Target, a fimbrial protein from Enterobacterales: MKFSSKFLLGPLFLAPLMAMADAPQSPATATASINVSAEVAGSVALLSADSNHLSDMQLQYSPAKGLEEAKQSVKIATNDSTHGVDVSLVEPLKLTDSASNKSVDMTVLLGSKVLGTPSQHFAAAQFNNGETQPMDLIIKQTKPGTLDAGNYEGRLNIVLTQSTNT

Starting design, an antibody Fv: VH: EVQLVESGGGLVKPGGSLKLSCAASGFTFSEYFMSWVRQTPEKRLEWVAMIYSGGDSTYYPDSVKGRFTISRDNAKNTLYLQMSSLRSEDTAMYYCARLNAAGFFKYWGQGTLVTVSA VL: DIQMTQSPASQSASLGESVTITCLASQTIDSDLAWYQQKPGKSPQLLIYAASNLADGVPSRFSGSGSGTKFSFKISSLQAEDFVSYYCQQYYDPPFTFGGGTKLEIK

Co-folded model of the target and the binder:
């Protein structure tokens, strides 16, 4: 894909790319990069499944479908597994292309719970020896679909708090 | 691909015992919590046991506590359910299921039928 | 224990219609609810998790909603293969409990 901006320098899109043929006339490339961080409150942490630091996540773009989901295997660790852990986001995740100011809403799942500013409860029974089993941290477009060309970036901040409930 | 294959079901008299097995493949068995879920002739689904990934802790609902023992052999990738003091109400299809970290079941075996009858 | 009350126990409908199945929890379970489909002679198959999220490969005619204690599962534009059984399950706290099931029958 090498059709580029209108700075007169690039070749033009071929007309009727969407007629019927397999002509790839939408050469847009979208990439998404997400920093992942966790705020630790007390003796609670979000770790990679092998007990290392979380990785930044890069979502791959499919011209037919939009952003493919990205996932990372993680676990929650706590020093006090007699109470559960509450998990929330500091703010809803959006990826923004700074050049156009276009953005896309992202859904974040942790262990198949949808994270948002309201907290999600991981019950004490889900912890063995202070840790959950491995679970997926998944980031995907809230509404599937293609994006305009751009470089979409965002920051995911996850807050984990020792619950007062079991 | 995740596969779970149960075996060991059959006909047993009330008060009898039976041990079910579940062979697991396609994933790192020792990292996951596992469960047994049963389906009665009335088609009710009942969770009957959970075992933590290391096999060090278990959980049972009251209906089977003290009569059923879940265990695992992580070296053989095998889950077990030892059933004792069987009653007619234990008649069911018994499924091996991998427990998701949230608590639901995406991966199920085909089931093995246990019939408790005089 | 958390009790799940699923209704109706059975439902007749025609191809192309829509149906809604309801589960009530005896206490709040946040959004920790899954929906399963079970074809005759097969094990349950996950359709929906977290009350409203479709599992991979599940057609968009299936949907779920709700939080707290009341949950709904809807099938739009019923297809022939949809006339099977459906179950909800809470995973908020053990013991993990299921609804009583709904058998969907073709009219």
């Amino acid at each position: 894909m090498k059709f580029s901006s209108k700075f007169l320098l690039g070749p033009l899109f071929l007309a009727p790319l969407m007629a019927m043929a397999d002509a790839p006339q939408s050469p847009a490339t979208a990439t998404a990069s997400i920093n992942v961080s966790a705020e630790v409150a007390g003796s609670v942490a979000l770790l990679s499944a092998d007990s290392n630091h979380l990785s930044d996540m890069q979502l791959q773009y499919s011209p037919a479908k939009g952003l493919e989901e990205a996932k990372q295997s993680v676990k929650i660790a706590t020093n006090d597994s007699t109470h559960g852990v509450d998990v929330s986001l500091v703010e809803p995740l959006k990826l923004t292309d700074s050049a156009s100011n276009k953005s896309v809403d992202m859904t974040v799942l942790l262990g198949s719970k949808v994270l948002g500013t309201p907290s999600q409860h991981f019950a004490a029974a889900q912890f063995n020896n202070g840790e959950t089993q491995p679970m997926d941290l998944i980031i995907k477009q809230t509404k599937p679909g293609t994006l305009d060309a751009g470089n979409y970036e965002g920051r995911l901040n996850i807050v984990l708090t020792q619950s007062t409930n079991t | 691909e995740v596969q779970l294959v149960e075996s060991g079901g059959g006909l047993v008299k009330p008060g009898g015992s039976l041990k079910l097995s579940c062979a697991a493949s396609g994933f790192t068995f020792s990292e996951y919590f596992m469960s047994w879920v049963r389906q009665t002739p009335e088609k009710r689904l009942e969770w009957v046991a959970m075992i933590y990934s290391g096999g060090d802790s278990t959980y049972y609902p009251d209906s089977v506590k003290g009569r059923f023992t879940i265990s695992r052999d992580n070296a053989k990738n095998t889950l077990y359910l030892q059933m004792s003091s069987l009653r007619s109400e234990d008649t069911a299809m018994y499924y091996c299921a991998r427990l998701n970290a949230a608590g639901f079941f995406k991966y199920w075996g085909q089931g093995t039928l246990v019939t408790v009858s005089a | 224990d958390i009790q799940m009350t699923q209704s109706p126990a059975s439902q007749s409908a025609s191809l192309g219609e829509s149906v809604t199945i309801t589960c009530l929890a005896s206490q709040t379970i946040d959004s920790d609810l899954a929906w399963y489909q079970q074809k005759p002679g097969k094990s349950p198959q996950l359709l929906i998790y977290a009350a409203s999220n479709l599992a991979d490969g599940v057609p968009s005619r299936f949907s779920g909603s709700g939080s707290g204690t009341k949950f709904s599962f809807k099938i739009s534009s019923l297809q022939a293969e949809d006339f099977v059984s459906y179950y909800c399950q809470q995973y908020y706290d053990p013991p993990f409990t299921f609804g009583g099931g709904t058998k969907l029958e073709i009219k």

The site is largely made of target loops, including G111 to V114, F127 to N129, and Q133 and P134, along with helical A125 and Q126. Residues are numbered sequentially along each chain, not by an antibody convention. Every structure here is modeled, and every binding outcome is a prediction drawn from those models. Each mutant is built on the best design so far, the incumbent, and compared with it.

## Mutant 1

Problem: What does heavy-chain F33→Y do in CDR-H1?

Solution: Predicted affinity is about the same, so F33 stays. Phenylalanine rests against target Q126, N128 and Q133. Tyrosine adds hydrogen bonds to the target backbone at Q126, N128 and E131 but stops packing against N128. The new bonds may only repay the cost of taking the hydroxyl out of water.

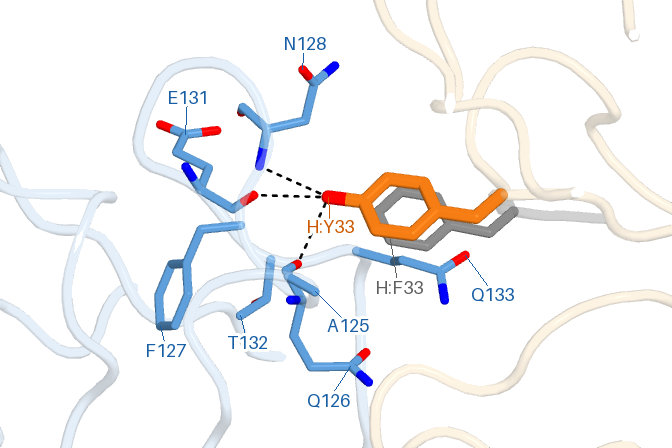
Heavy-chain F33→Y, old side chain gray and new orange, with target residues including Q126, N128 and E131 in blue. In every panel, a dashed line is a polar contact in that particular model; the text counts only contacts that most of the models share.

## Mutant 2

Problem: How does heavy-chain A102→W fare in CDR-H3?

Solution: Predicted affinity rises, and this mutant becomes the incumbent. Alanine only grazes target G111 and Q126, whereas tryptophan lies against A125 and Q126, probably covering surface that a methyl cannot reach. Heavy-chain A101 shifts from target M135 to G111, light-chain N53 gains contact with target L109 and K140, and light-chain Y92 leaves target H121.

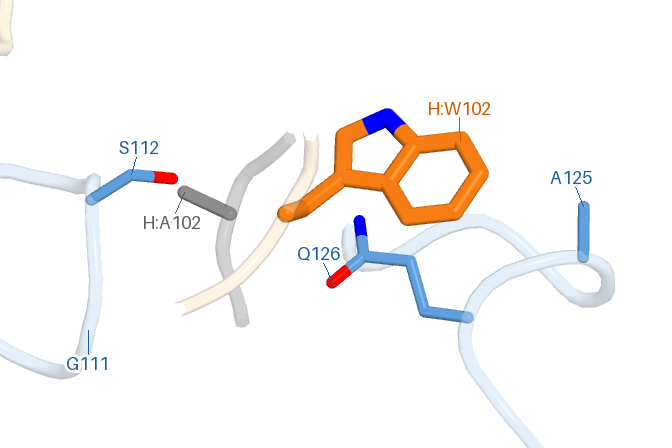
Heavy-chain A102→W with target G111, S112, A125 and Q126.

## Mutant 3

Problem: What follows from heavy-chain A101→N and W102→H?

Solution: The pair is predicted to be severely damaging and is dropped. In the incumbent, these CDR-H3 residues cover target G111, A125 and Q126. More polar replacements may suit that packing poorly, but the mutant cannot be placed reliably, so its contacts are unknown.

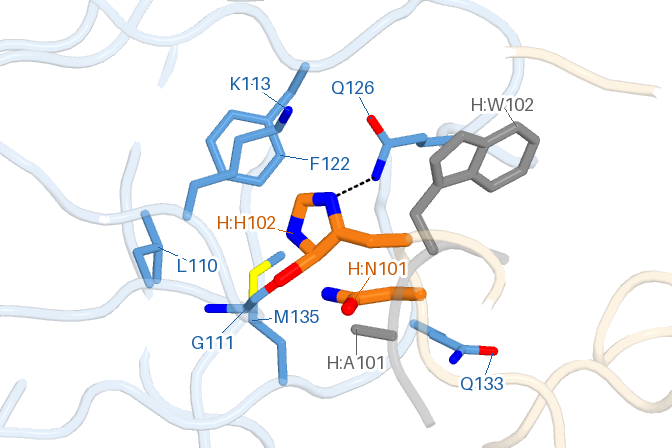
Heavy-chain A101→N and W102→H with target G111, Q126 and Q133.

## Mutant 4

Problem: What happens with heavy-chain Y32→P in CDR-H1 and S53→F in CDR-H2?

Solution: Predicted affinity falls sharply, and the incumbent stands. The original tyrosine leans on target P134, and the serine hydrogen-bonds to target N128. Proline could distort its loop, and phenylalanine lacks a hydroxyl, but no dependable complex emerges to check either explanation.

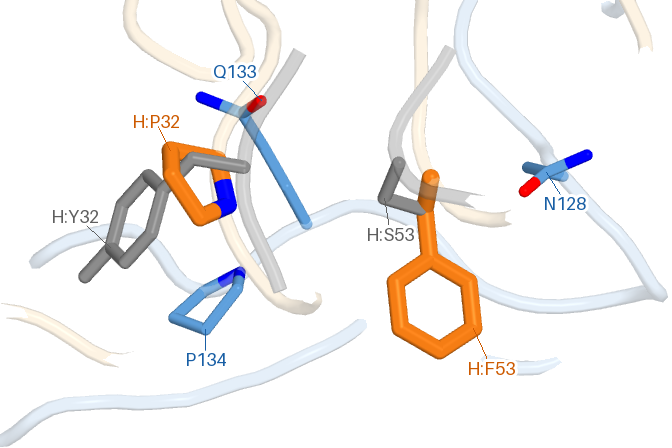
Heavy-chain Y32→P and S53→F, laid onto the incumbent's pose, with target N128, Q133 and P134.

## Mutant 5

Problem: What is the effect of light-chain D32→V in CDR-L1 and Y91→H in CDR-L3?

Solution: By the model, this mutant is far less likely to bind, and it is set aside. Valine cannot reproduce the aspartate's salt bridge to target K113, and histidine replaces a ring that touches target S112. The binding geometry is uncertain, and neither mutation can be blamed alone.

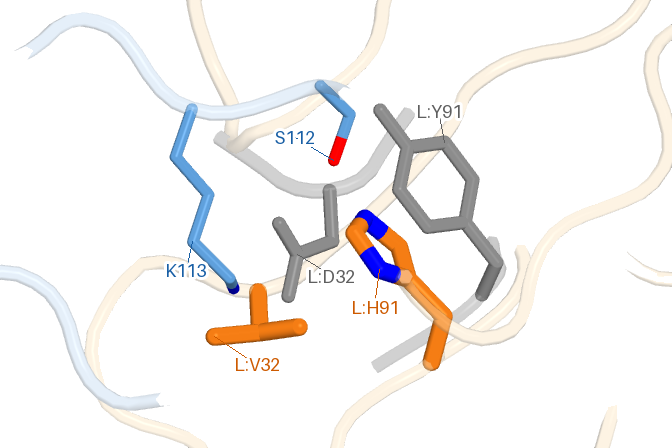
Light-chain D32→V and Y91→H with target S112 and K113.

## Mutant 6

Problem: How do heavy-chain F104→L in CDR-H3 and light-chain Y49→L in the framework fare together?

Solution: Predicted affinity is much higher, and both are carried forward. The leucines touch target S112, as the aromatic rings did. Heavy-chain A101 now also meets that serine, and the backbone of heavy-chain W102 hydrogen-bonds to it. Smaller side chains may let CDR-H3 settle against this target loop. The gain comes although light-chain N53 loses its bond to target K140 and heavy-chain K106 approaches the likewise positive target K71.

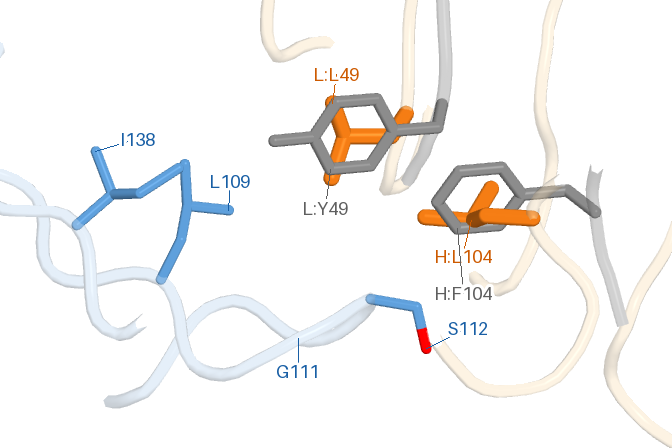
Heavy-chain F104→L and light-chain Y49→L with target L109, G111, S112 and I138.

## Mutant 7

Problem: What do heavy-chain F33→Q and Y52→N, in CDR-H1 and CDR-H2, do?

Solution: Predicted affinity falls, so neither is kept. Glutamine takes over the tyrosine's hydrogen bond to the target A125 backbone, but asparagine makes only glancing contact. The rings' packing against target Q126, N128 and Q133 disappears, suggesting that amides are poor substitutes for broad aromatic faces here.

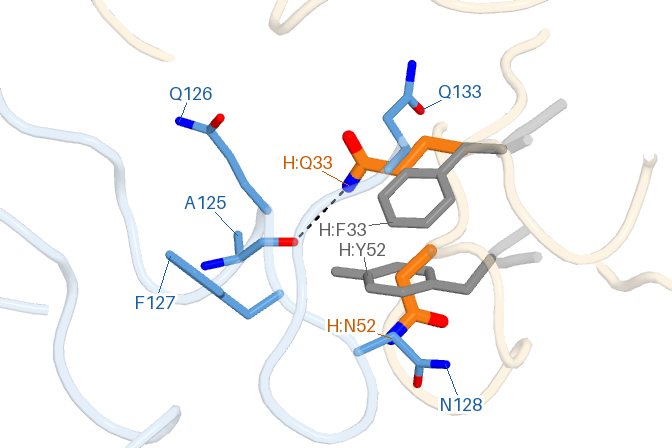
Heavy-chain F33→Q and Y52→N with target A125, Q126, N128 and Q133.

## Mutant 8

Problem: What comes of heavy-chain L99→I in CDR-H3 with light-chain Y91→D?

Solution: The combination is predicted to be damaging and is not adopted. Isoleucine keeps the backbone bond to target Q133. Aspartate hydrogen-bonds to target S112 without the tyrosine's packing, and heavy-chain W102 loses its backbone bond to that serine. Either the altered branching or the new charge could unsettle CDR-H3.

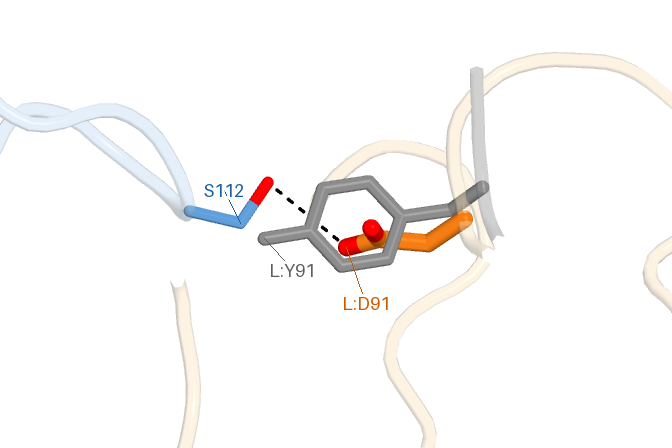
Light-chain Y91→D with target S112.

## Mutant 9

Problem: What does heavy-chain Y52→F change?

Solution: Predicted affinity is far lower, and Y52 remains. The ring still meets target N128, but without the hydroxyl it cannot bond to the target A125 backbone. Heavy-chain F33 also leaves target Q126, and heavy-chain W102 loses its bond to target S112. This lone mutation suggests that the hydroxyl helps position the wider interface.

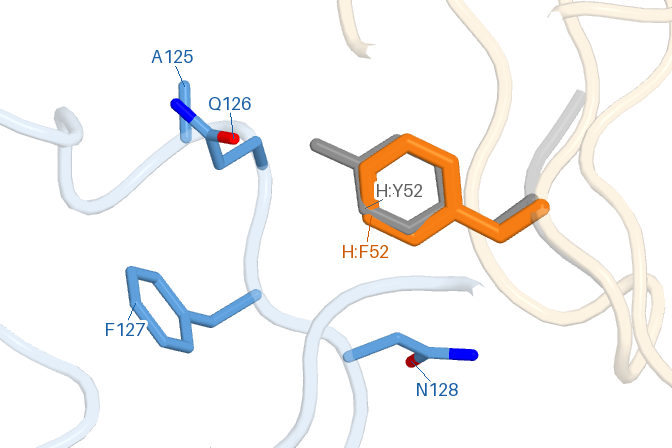
Heavy-chain Y52→F with target A125, Q126, F127 and N128.

## Mutant 10

Problem: How does the design respond to heavy-chain D56→N in CDR-H2 and W102→F?

Solution: It is less likely to bind, by the model, and the incumbent holds. Asparagine preserves the hydrogen bond to target N128. Phenylalanine still covers target A125 and Q126, but its backbone does not bond to target S112, which also loses contact with heavy-chain L104. The smaller ring may seat the loop less well, though the lost charge could also matter.

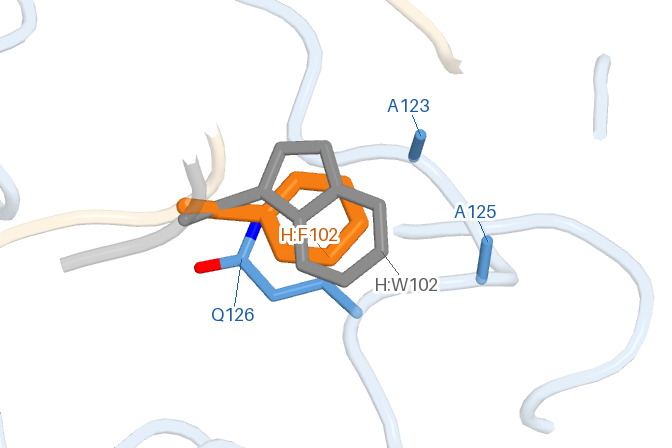
Heavy-chain W102→F with target A123, A125 and Q126.

## Mutant 11

Problem: What is the result of heavy-chain A101→T?

Solution: Predicted affinity is lower, so alanine stays. Alanine fits against target G111 and S112, while threonine touches G111 and M135 and hydrogen-bonds to S112. Other bonds form too, but those from heavy-chain W102 to target S112 and heavy-chain D56 to target N128 vanish. The larger side chain may displace its neighbors.

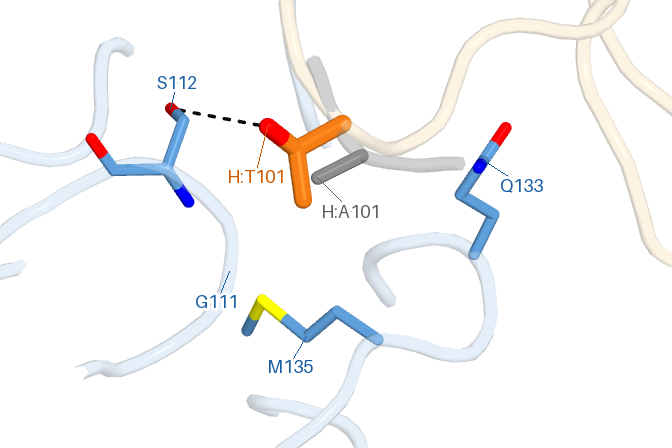
Heavy-chain A101→T with target G111, S112, Q133 and M135.

## Mutant 12

Problem: What happens when heavy-chain Y32→T joins light-chain Y91→F?

Solution: Predicted affinity falls steeply, and both are discarded. Threonine gives up the contact with target P134, and phenylalanine, unable to bond to the target S112 backbone, scarcely reaches that loop. Heavy-chain E31 also leaves target P134, and heavy-chain F33 leaves target Q126 and N128, which suggests a general loosening of CDR-H1.

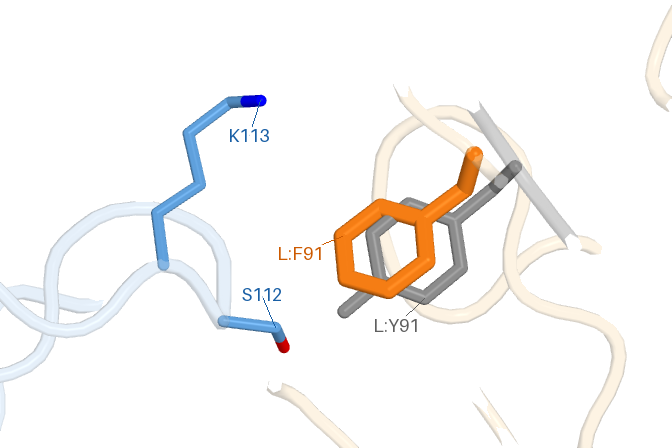
Light-chain Y91→F with target S112 and K113.

## Mutant 13

Problem: How does heavy-chain L99→V fare?

Solution: The mutation is predicted to be damaging, and leucine is retained. The backbone bond to target Q133 survives, so the direct contact does not explain the result. Heavy-chain W102 loses its bond to target S112 and light-chain D56 stops packing against target E69, hinting that leucine supports the interface indirectly.

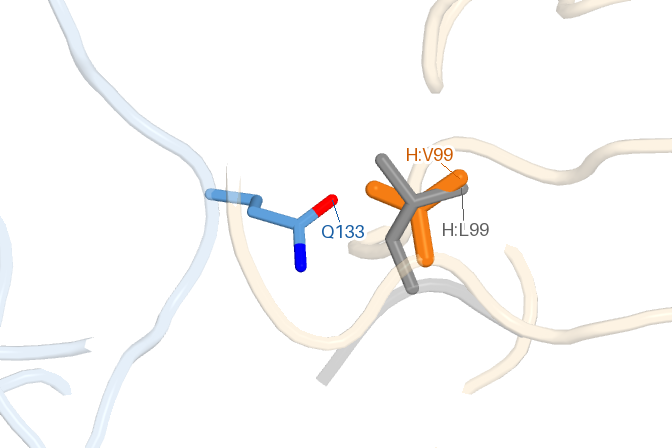
Heavy-chain L99→V with target Q133.

## Mutant 14

Problem: What do heavy-chain F33→I and light-chain Y91→W do together?

Solution: The model makes this mutant much less likely to bind, leaving the incumbent in place. Isoleucine holds target Q133 but misses Q126 and N128. Tryptophan lies against target S112 and K113 without the tyrosine's hydrogen bond, while heavy-chain A101 and W102 lose their hold on that serine. Lost aromatic coverage and crowding could both contribute.

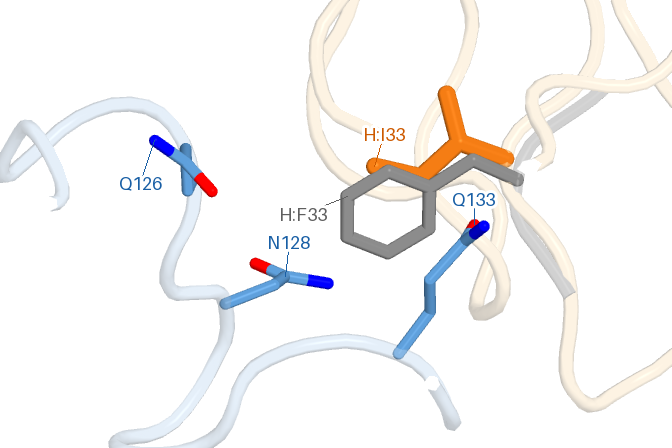
Heavy-chain F33→I with target Q126, N128 and Q133.

## Mutant 15

Problem: What follows from heavy-chain L99→Y with light-chain A50→S in CDR-L2?

Solution: Predicted affinity is much lower, and neither goes forward. Tyrosine keeps the backbone bond to target Q133, and serine, like alanine, only brushes the target. However, heavy-chain A101, W102 and L104 all lose contacts with target S112, perhaps because the bulky tyrosine reshapes CDR-H3.

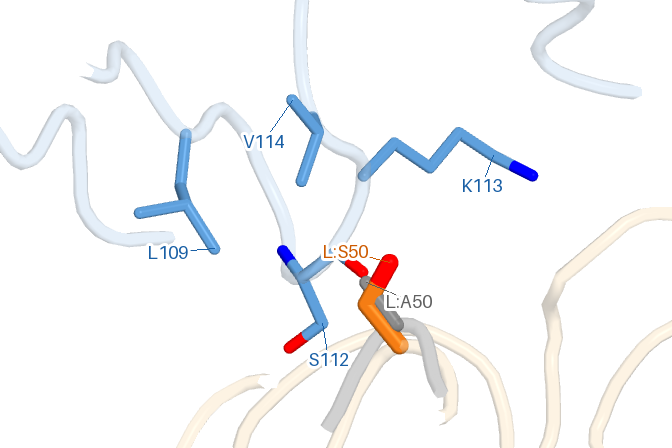
Light-chain A50→S with target L109, S112, K113 and V114.

## Mutant 16

Problem: What is the effect of heavy-chain Y59→L in CDR-H2 with light-chain Y91→G?

Solution: The pair is predicted to be advantageous and joins the incumbent. The heavy-chain tyrosine rests on target A125, and the light-chain one touches and hydrogen-bonds to target S112. Neither replacement makes lasting contact, and light-chain L49 also leaves that serine. These losses do not explain the gain, though extra room or flexibility might.

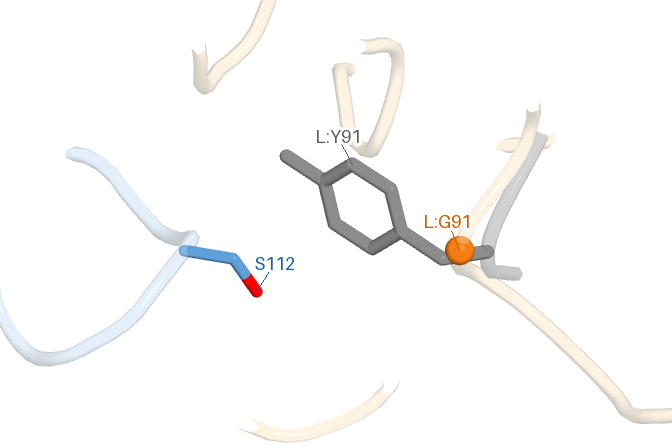
Light-chain Y91→G with target S112.

## Mutant 17

Problem: What comes of heavy-chain F33→A and W102→P?

Solution: Predicted affinity falls a long way, and the incumbent is unchanged. Alanine keeps only a faint contact with target Q133. Proline meets target Q126 and Q133 but, with no backbone NH, loses the bond to S112. Heavy-chain E31 and Y32 also leave target P134. New contacts elsewhere, including light-chain hydrogen bonds, apparently cannot compensate.

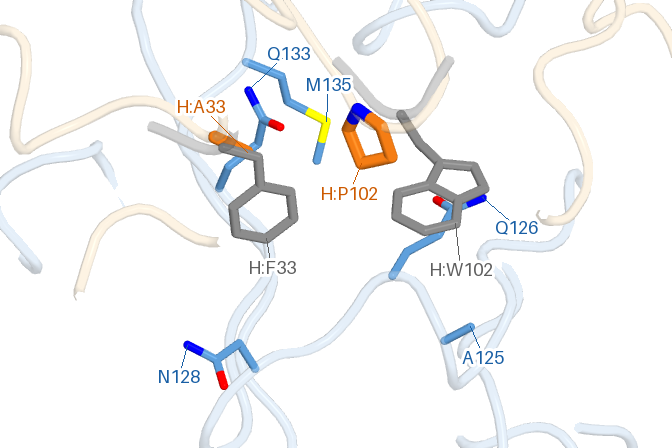
Heavy-chain F33→A and W102→P with target A125, Q126, N128 and Q133.

## The resulting design

The best design carries heavy-chain Y59→L, A102→W and F104→L with light-chain Y49→L and Y91→G. Its predicted affinity is far higher than the starting design's, and its interface is modeled with confidence.

Final sequence: VH: EVQLVESGGGLVKPGGSLKLSCAASGFTFSEYFMSWVRQTPEKRLEWVAMIYSGGDSTLYPDSVKGRFTISRDNAKNTLYLQMSSLRSEDTAMYYCARLNAWGLFKYWGQGTLVTVSA VL: DIQMTQSPASQSASLGESVTITCLASQTIDSDLAWYQQKPGKSPQLLILAASNLADGVPSRFSGSGSGTKFSFKISSLQAEDFVSYYCQQGYDPPFTFGGGTKLEIK

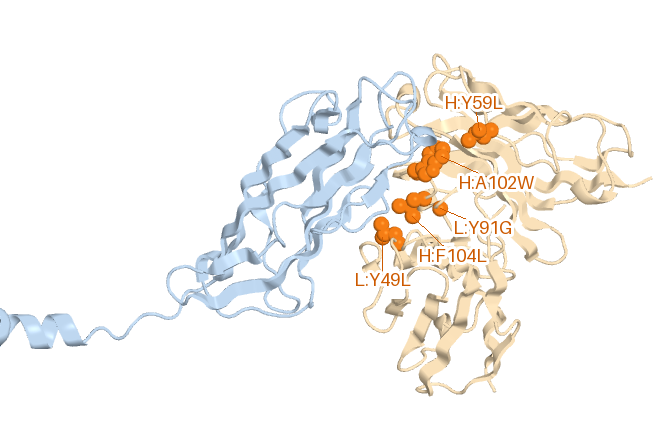
The final complex, target pale blue and binder pale orange, with side chains that differ from the start as orange spheres.

Against target A125 to N128, the predictions favor heavy-chain aromatics: phenylalanine or tyrosine at 33, tyrosine with its hydroxyl at 52, and tryptophan at 102. Heavy-chain E31 and Y32 cover target P134, while heavy-chain D56 hydrogen-bonds to target N128 and N129.

Around target G111 and S112, they favor modest bulk: alanine at heavy-chain 101, leucines at heavy-chain 104 and light-chain 49, and glycine at light-chain 91, though the last three are tested only in paired mutations. They also favor keeping heavy-chain L99, whose backbone bonds to target Q133, and probably light-chain D32, which pairs with target K113.

The changes to avoid, by these predictions, are stripping the rings from heavy-chain 32, 33, 52 or 102, enlarging heavy-chain 101, and disturbing the backbone bond from heavy-chain W102 to target S112, whose loss repeatedly accompanies lower predicted affinity.